# Varying an antibody against a YokE-like PH domain

The target is a YokE-like PH domain-containing protein from Eubacteriales, possibly a single domain of it.

Target sequence: MANQEKYAQQMQDAGVCDARGAALCATVKELPDGSFGMVLLGVKGNDLLIYDTNMKSEPLKLMRTIPLKGVTDFSTTSLMGEILKGYTFRFTSDGFTYSFKNCRRQAFLDVLQQEINK

The site consists mostly of loops and strands, and the binder is an antibody Fv with heavy and light chains.

Starting design: VH: EVQLVESGGGLVQPGGSLRLSCAASGFTFDSPWMNWVRQAPGKGLEWVGQIISMITRTTTHYAESVKGRFTISRDDSKNSLYLQMNSLKTEDTAVYYCARALRRPLGFDYWGQGTTVTVSS VL: DIVMTQTPLSLSVTPGQPASISCKSSQSLLYNGDFTFLNWVLQKPGQSPQRLIYEVSRRASGVPDRFSGSGSGTDFTLKISRVEAEDVGVYYCMQSYDLPTFGQGTKLEIK

Predicted structure:
């Protein structure tokens, strides 16, 4: 199993979300509480869940739940570099702009965009 | 404001047991990585162990020097962290600090004031 | 366990002069190409330890900008551009890449 699929499967095994809607990413910008680092993201229903993680990329604590209803300005960066570095994406929720990089799972971005567009 | 207050230190004989407590306030206790760090008289800092809440379980890790003798636990309803110390040795004499790590790259962002454990005959 | 080695172990500095402390880890502290788990902790005389620098170069709240951290991989440096009397204490590097470990500490004194 590729490392990306392992991370997503760990989210599903922990009961967080469907593996298709999960990804390991890095924060670009500090989260509202001032934290940063590697995060596990999961789309569950119409919510984006942000989980802390460890060296084995297991989901630890839930850090934040972002309702996707009302999200604006969703965008991703250039696709030309995505095979080597992964995607960078951003969106605004409740006046705060979230930005994540090194997302290497297209399936997750597809699920995220589908839920945002609902 | 975040506060961490240790208690339960004292004088104990070798082979004895002691239980330390760390009362936490000002944050959601079950979210951060909680740690015990000690400092022997005139010496540097030594990490003792940590407790981490995962979704379905709680995980602990220990320094090799205390593994099998010390046990970390938490009671989220009391916002409290505990260190059970058994089979104490004179080299366990130290000030014991609890420390919070909100996330790994942020280090130990808050430390308590410490509680002193003296292990001697 | 990851071994953290500090040099020097003791440092006497004239007020207003710079100070530099080196920390070397027994393995790289860079995780996934994104974050480096190296921190600096200060313990002032008679006080509990406090966070000074995290993630190599990020200053904790309230830490003056005369403190700076740098380095990568296994080699890290803490610098104080102009030492003041309040800077006395013991400085520890600490890794949080794996089970946390500390350097031996560097005692900073004013001469």

On the target, hydrophobic F36, M38, M55 and L60 lie among acidic E30, D52 and E58. Numbering is sequential along each chain. All complexes here are modeled, so both structures and binding outcomes are predictions rather than measurements. Each round mutates the parent, the best design so far, and is compared with it.

## Heavy W33V and L106Y

Q: Tighter or looser binding after heavy W33V and L106Y?

A: Much looser, by prediction. In the parent, heavy W33 in CDR-H1 hydrogen-bonds to target D52 and rests on L60, while heavy L106 in CDR-H3 meets target F36. Valine cannot make that bond, but the variant has no reliable pose to inspect.

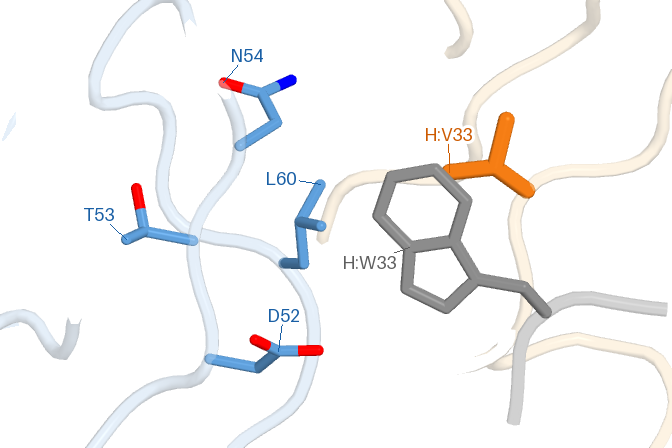
Heavy W33V, with the old side chain gray, the new one orange, and target D52, N54 and L60 blue. The close-ups each come from a single predicted structure, whose polar contacts are dashed; the text counts only contacts that most of the models share.

## Heavy W33P and L106V

Q: With heavy W33P and L106V, does the binder hold on differently?

A: Yes, it is predicted to lose much of its hold. No dependable pose emerges. Proline lacks the indole that bonds to target D52, and the shorter valine may reach target F36 less well.

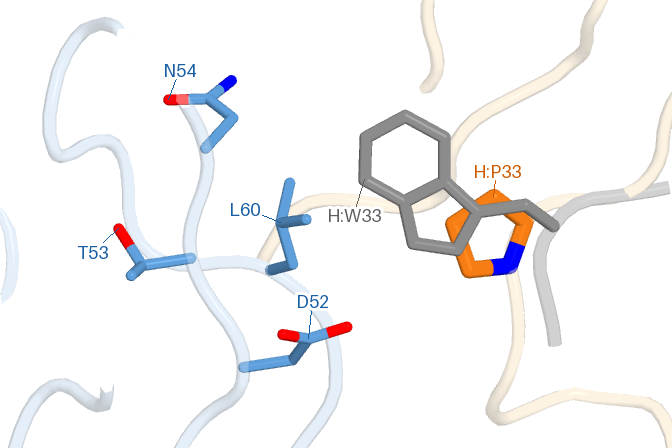
Heavy W33P with target D52, N54 and L60.

## Heavy M54H and I55V

Q: Are heavy M54H and I55V likely to gain or lose affinity?

A: A gain is predicted, and both carry forward. In CDR-H2, histidine keeps methionine's contacts with target E58 and L60. Valine still meets target Y51 and P59, trades V16 for A14, and adds a backbone-to-backbone hydrogen bond with P59. The loop may sit closer, though neither mutation is tested alone.

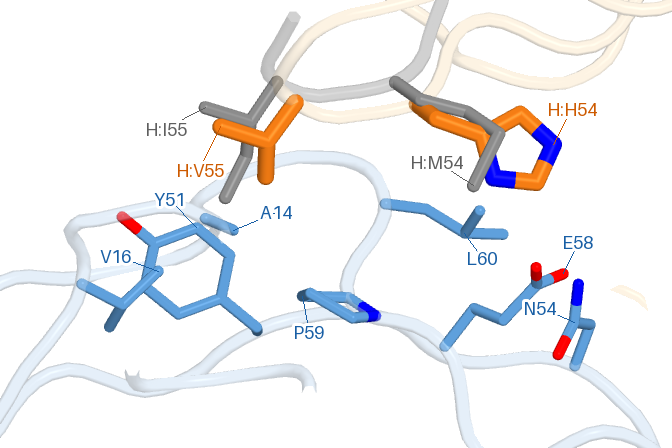
Heavy M54H and I55V with target A14, Y51, E58, P59 and L60.

## Heavy V55I and light Y97E

Q: How do heavy V55I and light Y97E affect affinity?

A: Predicted affinity falls sharply. The pose is uncertain. Restoring isoleucine may sacrifice the backbone bond to target P59, while glutamate puts charge where a CDR-L3 ring lay against hydrophobic target M55.

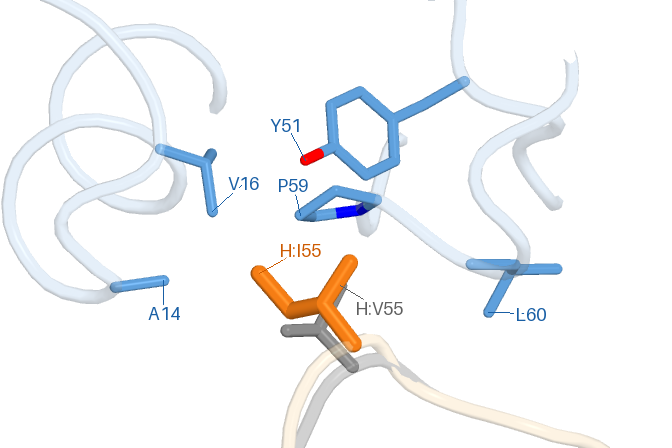
Heavy V55I with target A14, Y51 and P59.

## Heavy R103S and R104I

Q: Is binding worse or better with heavy R103S and R104I?

A: Worse, as modeled. In CDR-H3, serine keeps heavy R103's hydrogen bond to the target F36 backbone but loses the one to M38 and the salt bridge with D52. Isoleucine meets target N54 instead of M55. Light-chain salt bridges to target E30 and K101 also disappear, so lost charge pairing plausibly contributes.

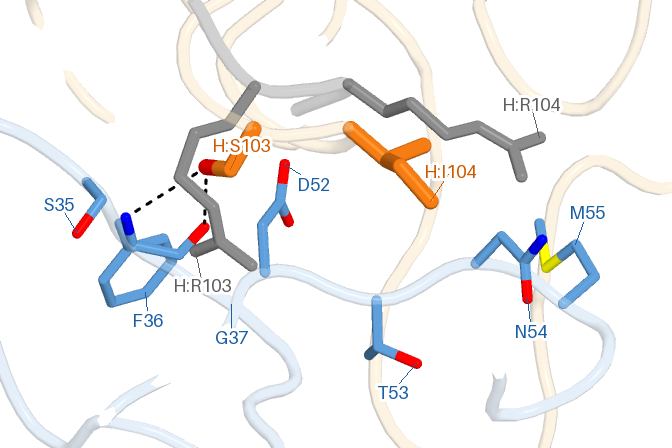
Heavy R103S and R104I with target F36, D52, N54 and M55.

## Heavy L102Q and R104L

Q: Would heavy L102Q and R104L help or hurt?

A: They are expected to hurt badly. Heavy L102 only grazes target D33, S35 and D52, while heavy R104 lies against target M55. Removing positive charge near an acidic surface may matter, but no trustworthy pose confirms it.

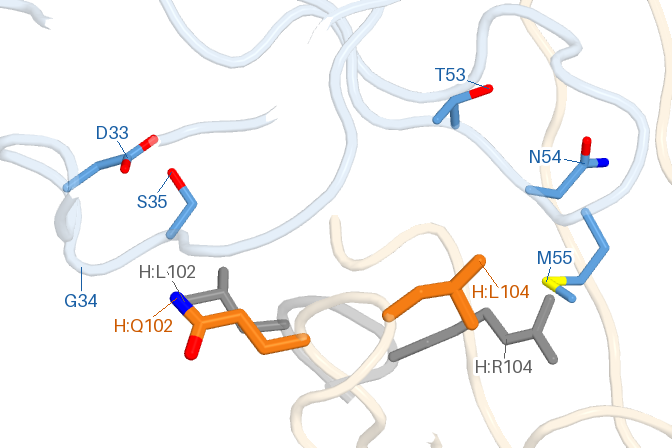
Heavy L102Q and R104L with target D33, S35 and M55.

## Heavy P32Q and light Y54I

Q: Tighter or looser after heavy P32Q and light Y54I?

A: Far looser in the prediction, with no settled pose. Heavy P32 touches target L60 and K61, and light Y54, a framework residue, touches target F36. Losing proline's rigidity or tyrosine's aromatic surface could each be costly.

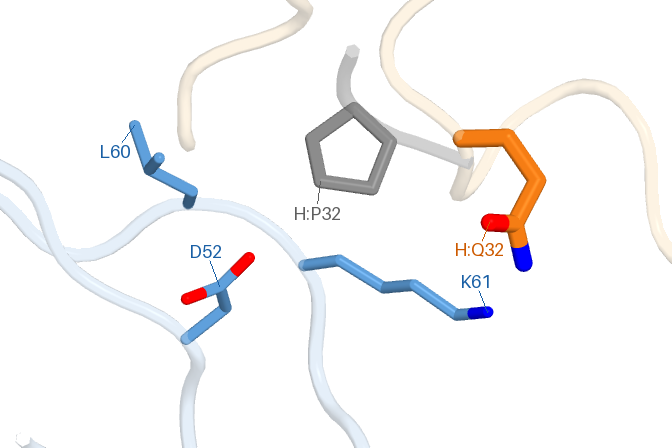
Heavy P32Q laid onto the parent's pose, with target D52, L60 and K61.

## Heavy D30Q and light R58F

Q: Do heavy D30Q and light R58F change the binder's hold?

A: Yes, the modeled hold weakens greatly. The parent pairs heavy D30 with target K61, and light R58 in CDR-L2 with target E30. The variant cannot be placed confidently, but neither neutral replacement can form those salt bridges.

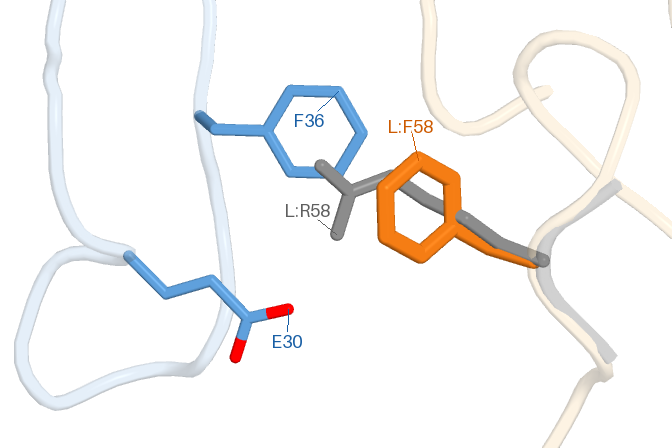
Light R58F with target E30 and F36.

## Light Y31I and R58M

Q: Should affinity rise or fall with light Y31I and R58M?

A: It is expected to fall steeply. Isoleucine removes a CDR-L1 ring that covers target M38 and M55. Methionine might preserve arginine's packing against target F36, but not its salt bridge to E30. The new contacts remain uncertain.

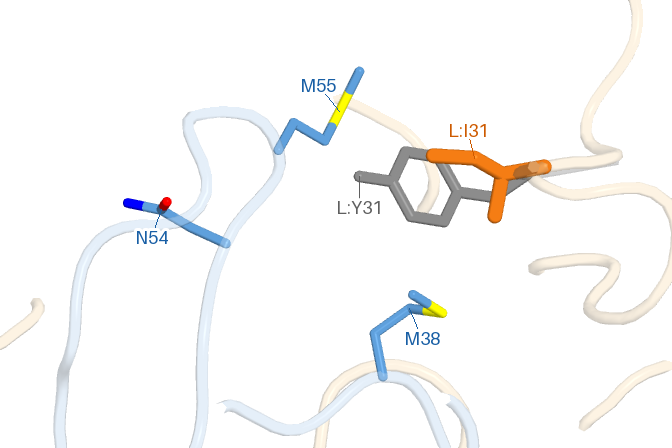
Light Y31I laid onto the parent's pose, with target M38, N54 and M55.

## Heavy P32W and V55M

Q: What do heavy P32W and V55M do to affinity?

A: Computed affinity drops greatly. Proline sits against target L60 and K61, and valine against target A14, Y51 and P59. Larger side chains may crowd these spots, though there is no reliable pose to check.

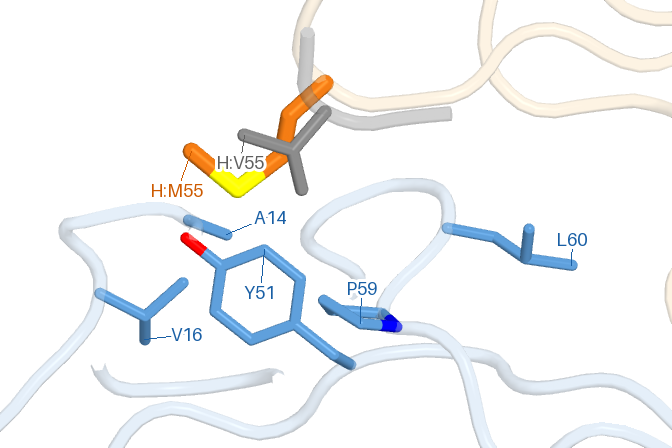
Heavy V55M with target A14, Y51 and P59.

## Heavy D30T and T56K

Q: Is binding better or worse with heavy D30T and T56K?

A: Worse, by prediction. Threonine only brushes target K61, where aspartate made a salt bridge. Heavy position 56 exchanges a glancing contact with target A14 for one with D13. The missing bridge is a plausible cause that also fits heavy D30Q, although neither mutation is isolated.

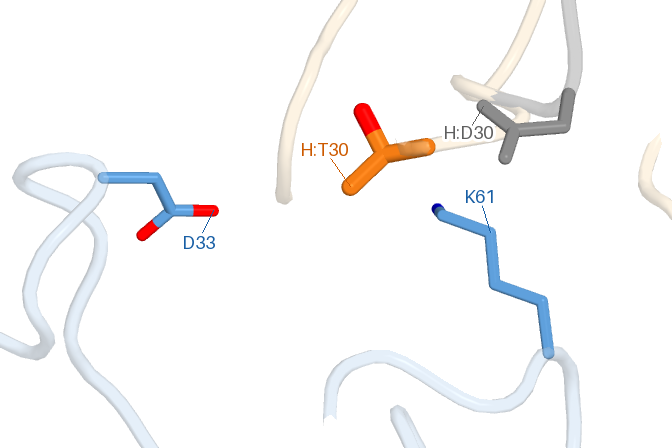
Heavy D30T, with the parent laid onto the new pose, beside target D33 and K61.

## Heavy H54F and R57Y

Q: Would heavy H54F and R57Y help or hurt?

A: They are predicted to hurt severely, and the pose is unresolved. Both parent residues meet target E58, arginine through a salt bridge. Two uncharged aromatic rings probably suit that carboxylate less well.

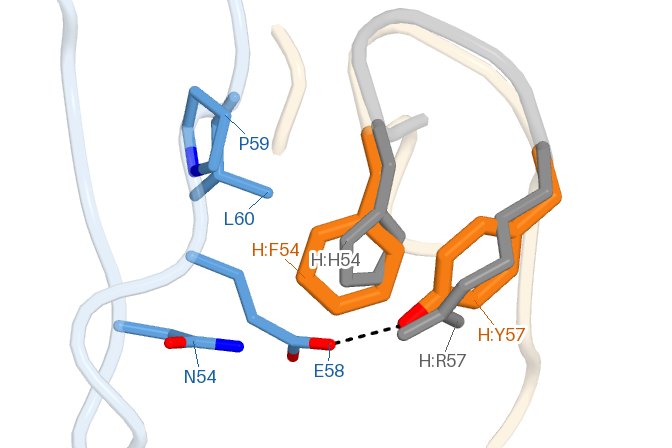
Heavy H54F and R57Y with target E58, P59 and L60.

## Heavy S53K and R104K

Q: Tighter or looser after heavy S53K and R104K?

A: Tighter, as computed, and both join the parent. Heavy K53 only skims target L60, while heavy K104 retains arginine's charge and its contact with target M55. Elsewhere, light D34 and F35 pick up target T27, and contacts with target S35 and N102 are lost. These exchanges do not clearly explain the gain.

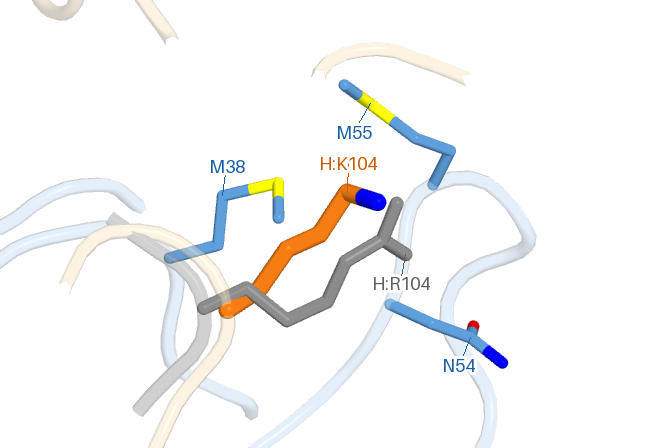
Heavy R104K with target M38, N54 and M55.

## Heavy H54Y and light Y54W

Q: With heavy H54Y and light Y54W, does the grip change?

A: Yes, the predicted grip is far weaker. Heavy Y54 hydrogen-bonds to target N54, whereas histidine bonded to target E58. Light W54 still meets target F36. Heavy W33, K104 and P105 lose their respective links to target D52, M55 and F36, suggesting that the added bulk disturbs the wider fit.

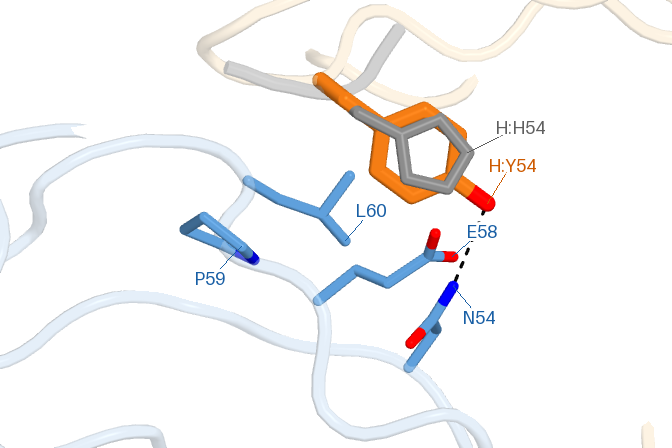
Heavy H54Y with target N54, E58 and L60.

## Heavy W33Y and light F37P

Q: Is affinity likely to rise or fall with heavy W33Y and light F37P?

A: A fall is predicted. Tyrosine keeps target L60 but loses the D52 hydrogen bond and N54 contact. Proline gives up phenylalanine's packing against target M55. Light Y31 and N32 make new contacts with that methionine, apparently without compensating.

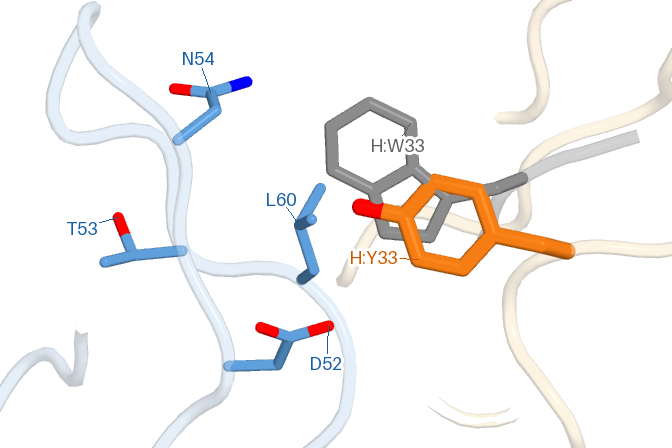
Heavy W33Y with target D52, N54 and L60.

## Heavy T58V and P105L

Q: How do heavy T58V and P105L affect affinity?

A: Predicted affinity increases, and both are kept. Heavy position 58 has no stable target contact before or after. Leucine, like proline, lies against target F36, while light F35 trades target T27 for A26 and M38. A more adaptable hydrophobic side chain may suit this patch, but the two mutations' effects cannot be separated.

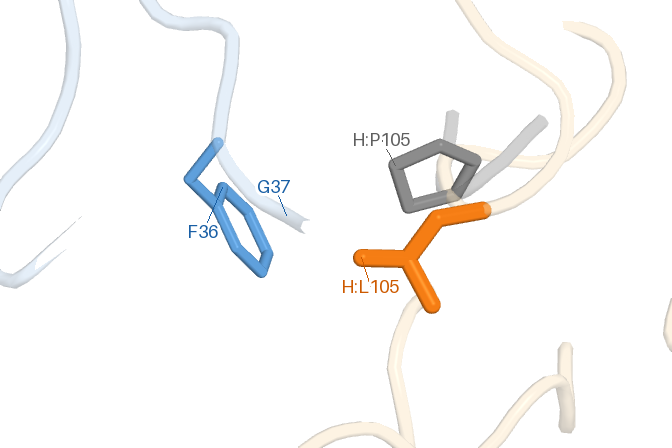
Heavy P105L with target F36 and G37.

## What the predictions favor

The best design carries heavy S53K, M54H, I55V, T58V, R104K and P105L. It is predicted to bind far better than the start, with moderate confidence in its interface.

Final design: VH: EVQLVESGGGLVQPGGSLRLSCAASGFTFDSPWMNWVRQAPGKGLEWVGQIIKHVTRVTTHYAESVKGRFTISRDDSKNSLYLQMNSLKTEDTAVYYCARALRKLLGFDYWGQGTTVTVSS VL: DIVMTQTPLSLSVTPGQPASISCKSSQSLLYNGDFTFLNWVLQKPGQSPQRLIYEVSRRASGVPDRFSGSGSGTDFTLKISRVEAEDVGVYYCMQSYDLPTFGQGTKLEIK

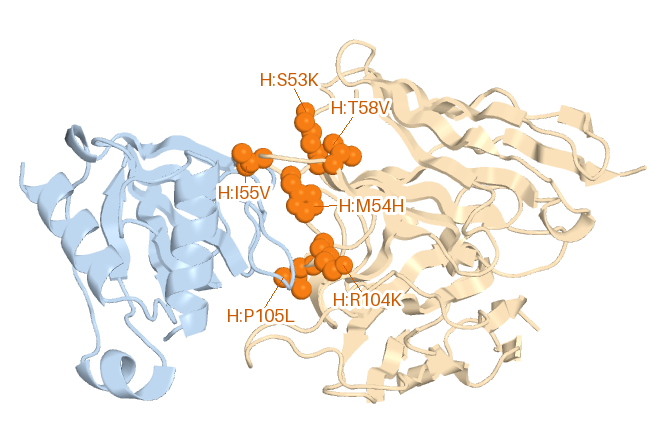
The final complex, with the target pale blue, the binder pale orange and side chains that differ from the start as orange spheres.

Because mutations come in pairs, preferences at single positions are inferences. The predictions favor hydrophobic cover for target F36, from heavy L105 and L106 and light F35 and Y54. They also favor aromatic rings at light 31, 37 and 97 around target M55, alongside a long, positive side chain at heavy 104. Near target P59 and L60, they prefer tryptophan at heavy 33, histidine at heavy 54 and compact valine at heavy 55.

Complementary charges complete the interface: heavy R103, R57 and D30 pair with target D52, E58 and K61, and light R58 and D34 with target E30 and K101. The predictions argue against neutralizing these pairs, stripping away the aromatic contacts, or putting bulkier residues at heavy 32, 54 and 55.